Nanobody mutations against a Vibrio splendidus phage tail protein

The target is a phage tail protein from Vibrio splendidus, or possibly one domain of it. The site spans several largely hydrophobic strands and the loops around them. The binder is a 116-residue nanobody. Every structure and binding effect described here is computed, not measured.

Target sequence: MAVITIAGEQLIARKQQAKQPLVIREFVLAYVPNLDPLIPPRRDQSLPTSGQIVFRSAPTRSACVNGNEVVYSLILDNTVGNFQFNWLGLVSEEGVLISANHMVVQS

Starting nanobody: QVQLVESGGGLVQPRGSLRLSCAASGFTSSIILVSWYRQAPGKEREMVSTILLPLNSTNYSDSVKGRFTISRDNAKNTVYLHMNSLKPEDTAVYYCNAFLALSSPWGQGTQVTVSS

Co-folded model of the target and the binder:
């Protein structure tokens, strides 16, 4: 279940006012204990703790399209180690967690 | 915007097989993750399977692990759910959901019925 954070909405508004693109700098995977994938993330949340984060990677390309939408393309090697995760977040170049998704544990 | 259309549902015998399709249109290169959910009458919606597209990482709920396979065809902007060894308890409406940076659209669903 996905959500756009309050901090993300505020950043989007500032970028639109300044006529600047919203740039995604990385996506973050985490394992959050006792997470129910059917309950949406809190809109006021920040990144999980450093001990919960299992993967961080920059997209190979990112851009702003159609105002508030962000388009990016990733080319990743799927031989990146085996780890479990149930949380995905998108972080802007400013370090803002823009959106998050809860999921069934993946490896 | 991204739009999702499910297809491939129908009536099938126990231990049979079925392939569901989730066809995406619009800015499909912005899709990060696709999930299949299902909902039987009078029950809560449950997550069935996910694929994280940048890493080609897949996972399955315990109830379907070993019987269902999620896959993608990037040329057709389509994600599949291959369902094998079907059981009456797999009877549900199956929905696909996409995660994008600023939205999380749903398809309208496709009915799967496994006869008892």
């Amino acid at each position: 279940m996905a959500v756009i954070t309050i901090a993300g909405e505020q950043l989007i508004a500032r970028k639109q006012q300044a006529k600047q693109p919203l740039v995604i700098r990385e996506f973050v995977l985490a394992y959050v204990p006792n997470l129910d994938p059917l309950i949406p993330p809190r809109r006021d949340q920040s990144l999980p703790t450093s001990g919960q984060i299992v993967f961080r990677s920059a997209p190979t390309r990112s851009a702003c399209v159609n105002g508030n939408e962000v388009v990016y393309s990733l080319i990743l090697d799927n031989t990146v180690g085996n780890f479990q995760f149930n949380w995905l977040g998108l972080v802007s170049e400013e370090g803002v967690l823009i959106s998050a998704n809860h999921m069934v544990v993946q490896s | 915007q991204v739009q999702l259309v499910e297809s491939g549902g129908g009536l099938v015998q126990p231990r049979g097989s079925l392939r569901l399709s989730c066809a995406a249109s619009g800015f499909t290169s912005s899709i990060i993750l696709v999930s299949w959910y299902r909902q039987a009458p009078g029950k809560e919606r449950e997550m069935v399977s996910t694929i994280l597209l940048p890493l080609n990482s897949t996972n399955y709920s315990d109830s379907v692990k070993g019987r269902f396979t999620i896959s993608r065809d990037n040329a057709k902007n389509t994600v599949y759910l291959h369902m094998n060894s079907l059981k009456p308890e797999d009877t549900a409406v199956y929905y696909c959901n996409a995660f994008l940076a600023l939205s999380s659209p749903w398809g309208q669903g496709t009915q799967v019925t496994v006869s008892s």

Numbering runs sequentially along each chain, without an antibody scheme. All mutations are in the binder, and each trial starts from the best design so far and is compared with it.

Trial 1. L102F enlarges a CDR3 leucine that rests against target Ile12. Predicted affinity is lower, and Leu102 stays. The variant has no reliable pose; the rigid ring may fit less well than the smaller aliphatic side chain.

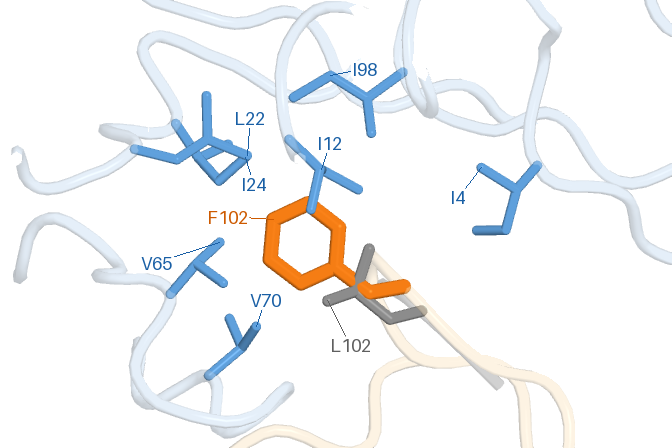
L102F, with the old side chain in gray, the new one in orange and target residues, including Ile4, Ile12 and Ile98, in blue. Only one of the repeated predictions is pictured each time, with dashes for its possible hydrogen bonds; the text counts only contacts that most of the models share.

Trial 2. S30R in CDR1 and S57D in CDR2 replace serines that graze target Val70 and Phe85, respectively. The calculation disfavors the pair, which is dropped. The binding mode is uncertain. Charges near hydrophobic residues may be costly to desolvate, but neither mutation is tested alone.

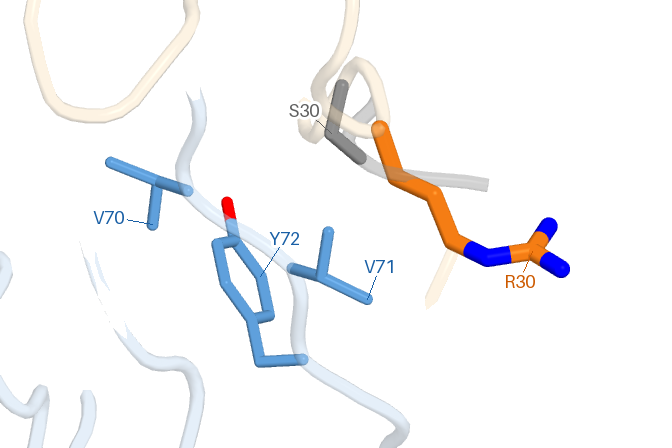
S30R beside target Val70, Val71 and Tyr72.

Trial 3. I32T changes a CDR1 isoleucine that packs against target Tyr72 and Leu90. The variant is expected to be a much weaker binder, so Ile32 remains. No dependable pose emerges. Threonine keeps the branching but is smaller and polar, probably a poor match for this hydrophobic patch.

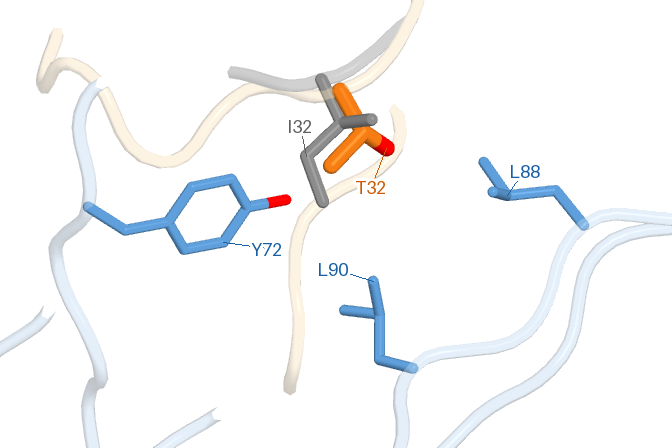
I32T laid onto the earlier design's pose, with target Tyr72, Leu88 and Leu90.

Trial 4. F27Y, L55N and A101L alter all three CDRs. Binder Phe27 brushes target Glu69, Leu55 lies against target Phe55 and Leu76, and the Ala101 backbone hydrogen-bonds to target Ser99. The predicted effect is strongly negative, and none is kept. With the pose unresolved, lost hydrophobic contact at 55 and crowding at 101 are only possibilities.

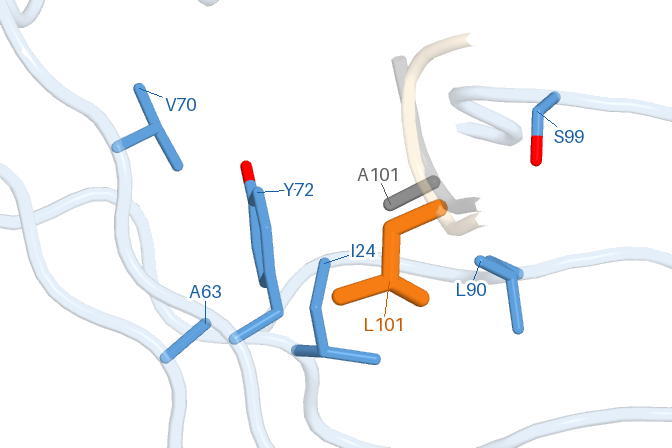
A101L among target Val70, Tyr72, Leu90 and Ser99.

Trial 5. L55V shortens the CDR2 leucine on target Phe55 and Leu76. F99S removes a CDR3 ring that contacts target Ala2, Leu88, Leu90, Ser99, Ala100 and Asn101. Predicted affinity is higher, and both mutations carry forward. Binder Val55 only skims target Leu76 and Asp77, binder Ser99 meets target Met103, and the pose shifts. Binder Leu33 now reaches target Gln106, Thr50 contacts target Val104, and the Leu100 backbone hydrogen-bonds to target Asn101. Binder Ile32, Met47 and Leu52 lose contact with target Leu90, Met103 and Leu29, respectively. The new seating may matter more than either side chain's own contacts, and the credit cannot be divided.

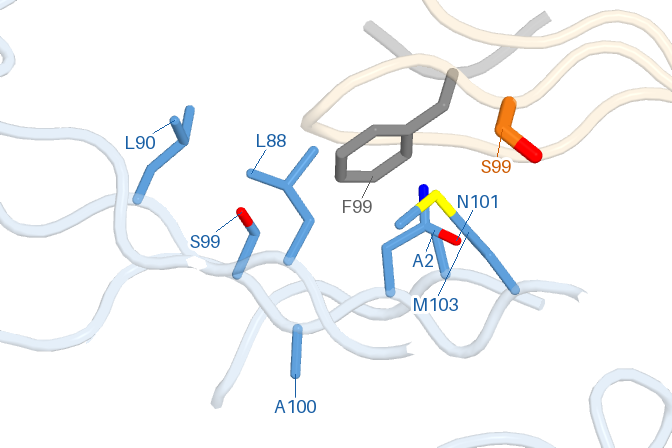
F99S with target Leu88, Leu90, Asn101 and Met103.

Trial 6. T50V replaces a CDR2 threonine that sits against target Val104 and hydrogen-bonds to Gln106. It is heavily disfavored by the calculation, and Thr50 stays. The variant cannot be placed with confidence. Valine has nearly the same shape, with a methyl in place of the hydroxyl, so the lost hydrogen bond is the likely cause.

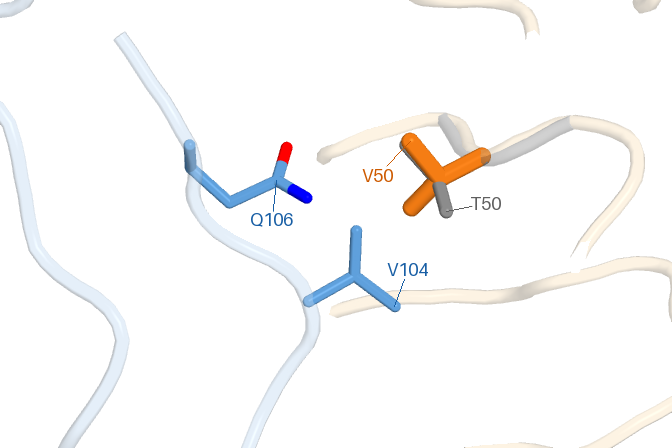
T50V laid onto the earlier design's pose, with target Val104 and Gln106.

Trial 7. S30A changes a serine now lightly touching target Tyr72, and L52F a CDR2 leucine lying against target Phe85. Predicted affinity is far lower, and both are dropped. No clear pose forms. The ring may crowd target Phe85, or the hydroxyl at binder position 30 may matter.

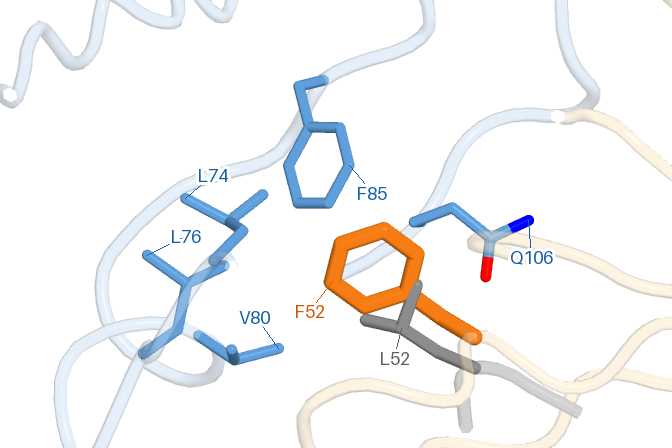
L52F near target Leu74, Leu76, Phe85 and Gln106.

Trial 8. L52T, P54I and N59D all fall in CDR2. Binder Leu52 contacts target Phe85, Pro54 has no consistent partner, and Asn59 grazes target Val105 and Gln106. A much weaker binder is expected, and the set is discarded. The complex is poorly defined. Lost hydrophobic surface, a loop loosened without proline or the added charge could each contribute.

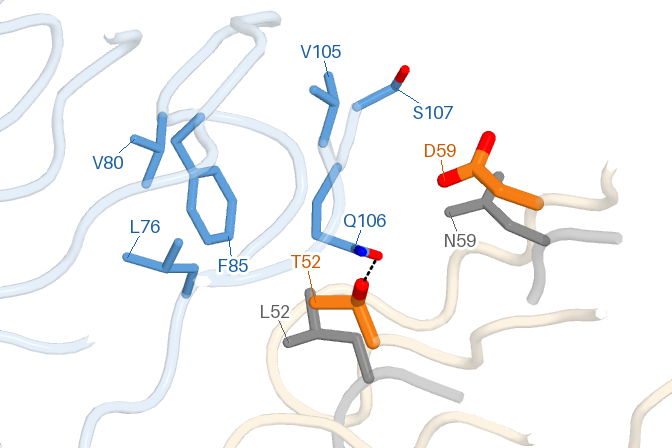
L52T and N59D with target Phe85, Val105 and Gln106.

Trial 9. F27M, L33I and S99A come together. Binder Phe27 rests on target Glu69, Leu33 on target Met103 and Gln106, and binder Ser99 on the same methionine. The calculation strongly disfavors the combination, leaving the best design so far unchanged. There is no trustworthy pose, though reshaping both of these neighbors of target Met103 may spoil the fit around it.

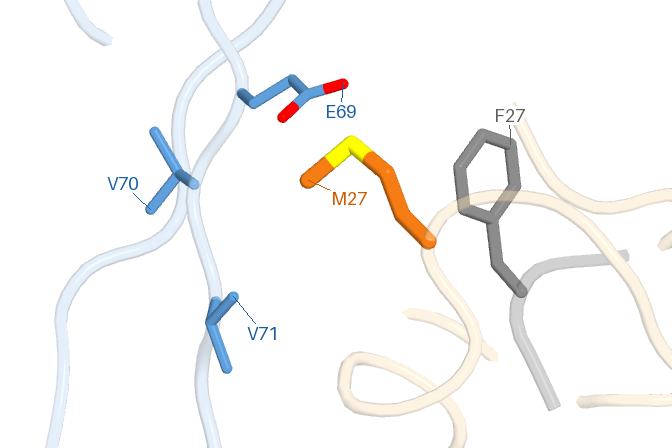
F27M beside target Glu69, Val70 and Val71.

Trial 10. L100I and S104V put beta-branched residues into CDR3. The binder's Leu100 backbone hydrogen-bonds to target Asn101, and Ser104 lies against target Met1 and Ala2. The predicted effect is large and negative, so neither is kept. The new contacts are uncertain; branching close to the backbone may distort the loop or crowd the target's N-terminus.

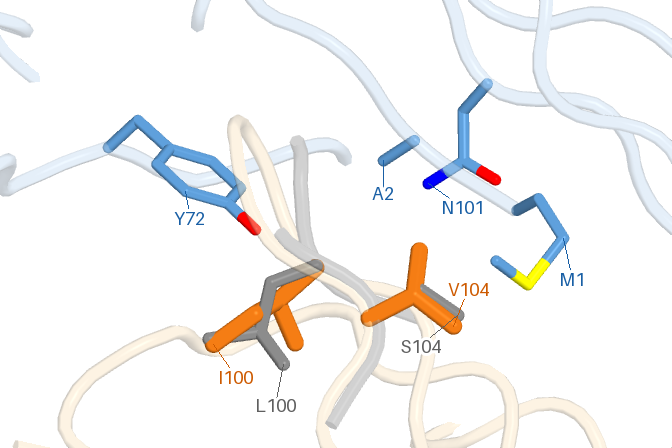
S104V and L100I laid onto the earlier design's pose, with target Met1, Ala2, Tyr72 and Asn101.

Trial 11. P54R replaces the proline that lacks a steady contact, and L102E a leucine now resting on target Leu90. Predicted affinity is much lower, and the pair is dropped. No settled pose results. A carboxylate on the hydrophobic strands is a plausible cost, although the proline's loss may also count.

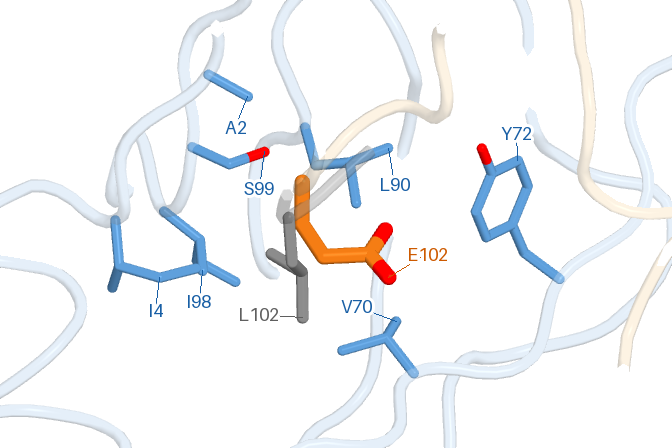
L102E among target Ile4, Val70, Tyr72 and Leu90.

Trial 12. L52W, S99T and L102S change residues that contact target Phe85, Met103 and Leu90, respectively. This variant is expected to be a far weaker binder and is set aside. Its placement is unreliable. Tryptophan may be too bulky at 52, and serine gives up hydrophobic surface at 102, but the effects cannot be separated.

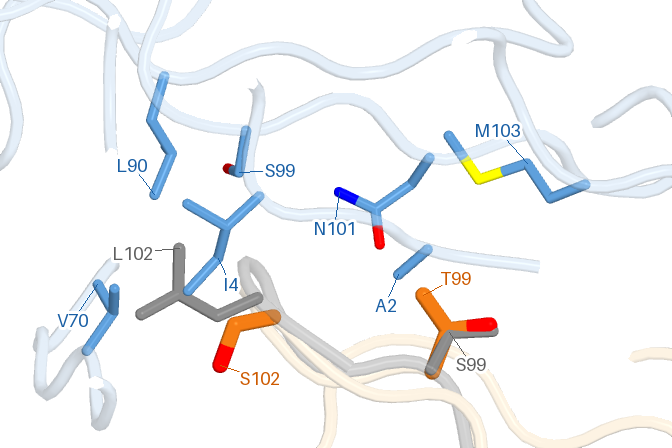
L102S and S99T with target Leu90, Asn101 and Met103.

Trial 13. S57G removes a CDR2 side chain in faint contact with target Gln106 and Ser107. The predicted effect is strongly negative, and glycine is not adopted. No firm pose emerges, and such light contacts do not explain the loss. Glycine may make the loop too flexible.

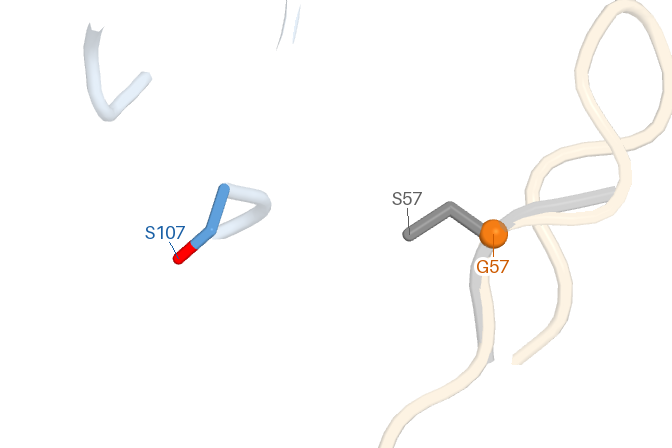
S57G laid onto the earlier design's pose, with target Ser107.

Trial 14. S57R puts a long, positive side chain in place of the same serine beside target Gln106 and Ser107. The calculation favors it, and it joins the best design so far. Binder Arg57 hydrogen-bonds to the backbone of target Ser107. Its reach and donor groups probably supply a bond that serine, glycine and aspartate do not. Ser107 ends the modelled target chain, so this contact could differ in a longer protein.

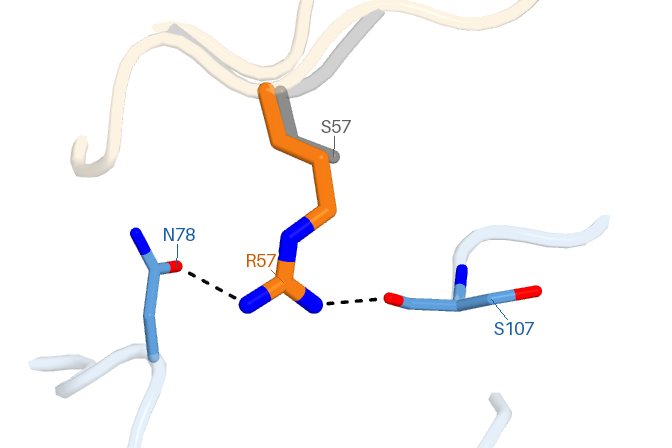
S57R with target Asn78 and Ser107.

Trial 15. F27N replaces the ring on target Glu69, and T50I the threonine that contacts target Val104 and hydrogen-bonds to Gln106. Predicted affinity is far lower, and neither carries forward. The pose is unresolved. Like valine, isoleucine lacks the hydroxyl at 50, which suggests the same cause as in trial 6, though F27N may contribute.

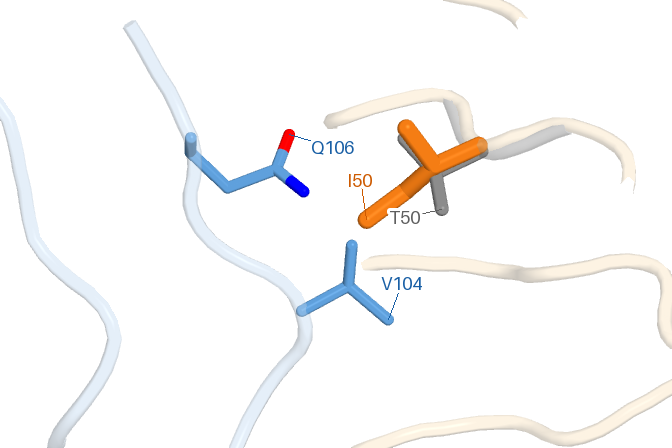
T50I laid onto the earlier design's pose, with target Val104 and Gln106.

Trial 16. S30T, V55R and S99H change one residue in each CDR. Binder Ser30 brushes target Val71 and Tyr72, Val55 rests on target Leu76, and binder Ser99 contacts target Met103. The variant is expected to be a stronger binder, and all three are kept. Binder Thr30 packs against target Tyr72 and makes hydrogen bonds involving the backbones of both residues. Binder Arg55 lies along target Leu76 and Asp77 and hydrogen-bonds to their backbones and that of Gly81. Binder His99 contacts target Met1 and Met103 and hydrogen-bonds to Asn101, while the binder's Leu100 loses its bond to that asparagine. Elsewhere, binder Thr28 gains a hydrogen bond to target Glu69, Ser29 meets target Tyr72, and Leu52 reaches target Gln106. Combining packing with hydrogen bonding probably explains the gain, but no single mutation can be credited.

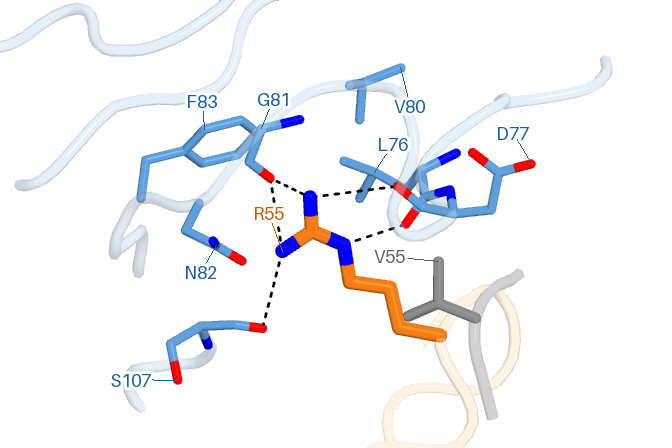
V55R with target Leu76, Asp77, Val80 and Gly81.

The best design overall comes from trial 16 and differs from the start by S30T, L55R, S57R and F99H. Its predicted affinity is far higher than the starting nanobody's, and its interface is modelled with moderate confidence.

Final nanobody: QVQLVESGGGLVQPRGSLRLSCAASGFTSTIILVSWYRQAPGKEREMVSTILLPRNRTNYSDSVKGRFTISRDNAKNTVYLHMNSLKPEDTAVYYCNAHLALSSPWGQGTQVTVSS

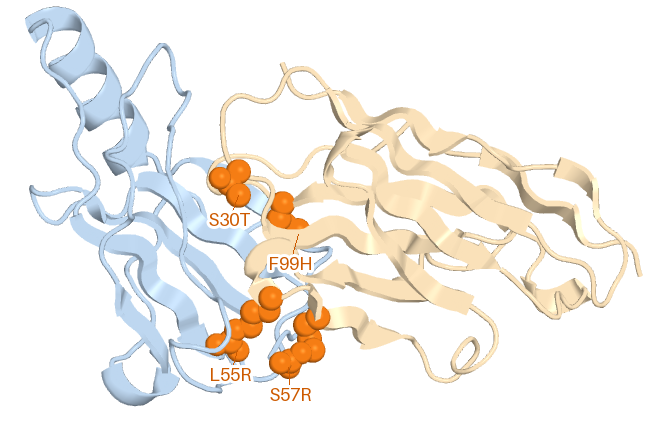
The final complex, with the target in pale blue, the binder in pale orange and the side chains that differ from the start as orange spheres.

The predictions favor a binder with a center of modest hydrophobic side chains, bordered by hydrogen bonds. In the center, binder Ile32 covers target Leu74 and Leu88, Leu33 covers target Met103, and Leu52 meets target Phe85. The small binder Ala101 lies against target Tyr72 and Leu90 and hydrogen-bonds through its backbone. The binder's framework adds Tyr37 and Trp106 on target Leu38, and Met47 on target Val104.

Among polar binder positions, single mutations support threonine at 50, bonding to target Gln106, and arginine at 57, reaching the backbone of target Ser107. Threonine at 30, arginine at 55 and histidine at 99 are favored as a group, each both packing and hydrogen-bonding, at target Tyr72, the Leu76 loop and the Asn101 strand, respectively.

The predictions most clearly disfavor a smaller polar residue at binder position 32, loss of the hydroxyl at 50 and glycine at 57, with a milder penalty for phenylalanine at 102. Aromatic rings at 52, polar residues at 102 and replacements for Phe27 or Pro54 also look best avoided, though that evidence comes only from combined mutations.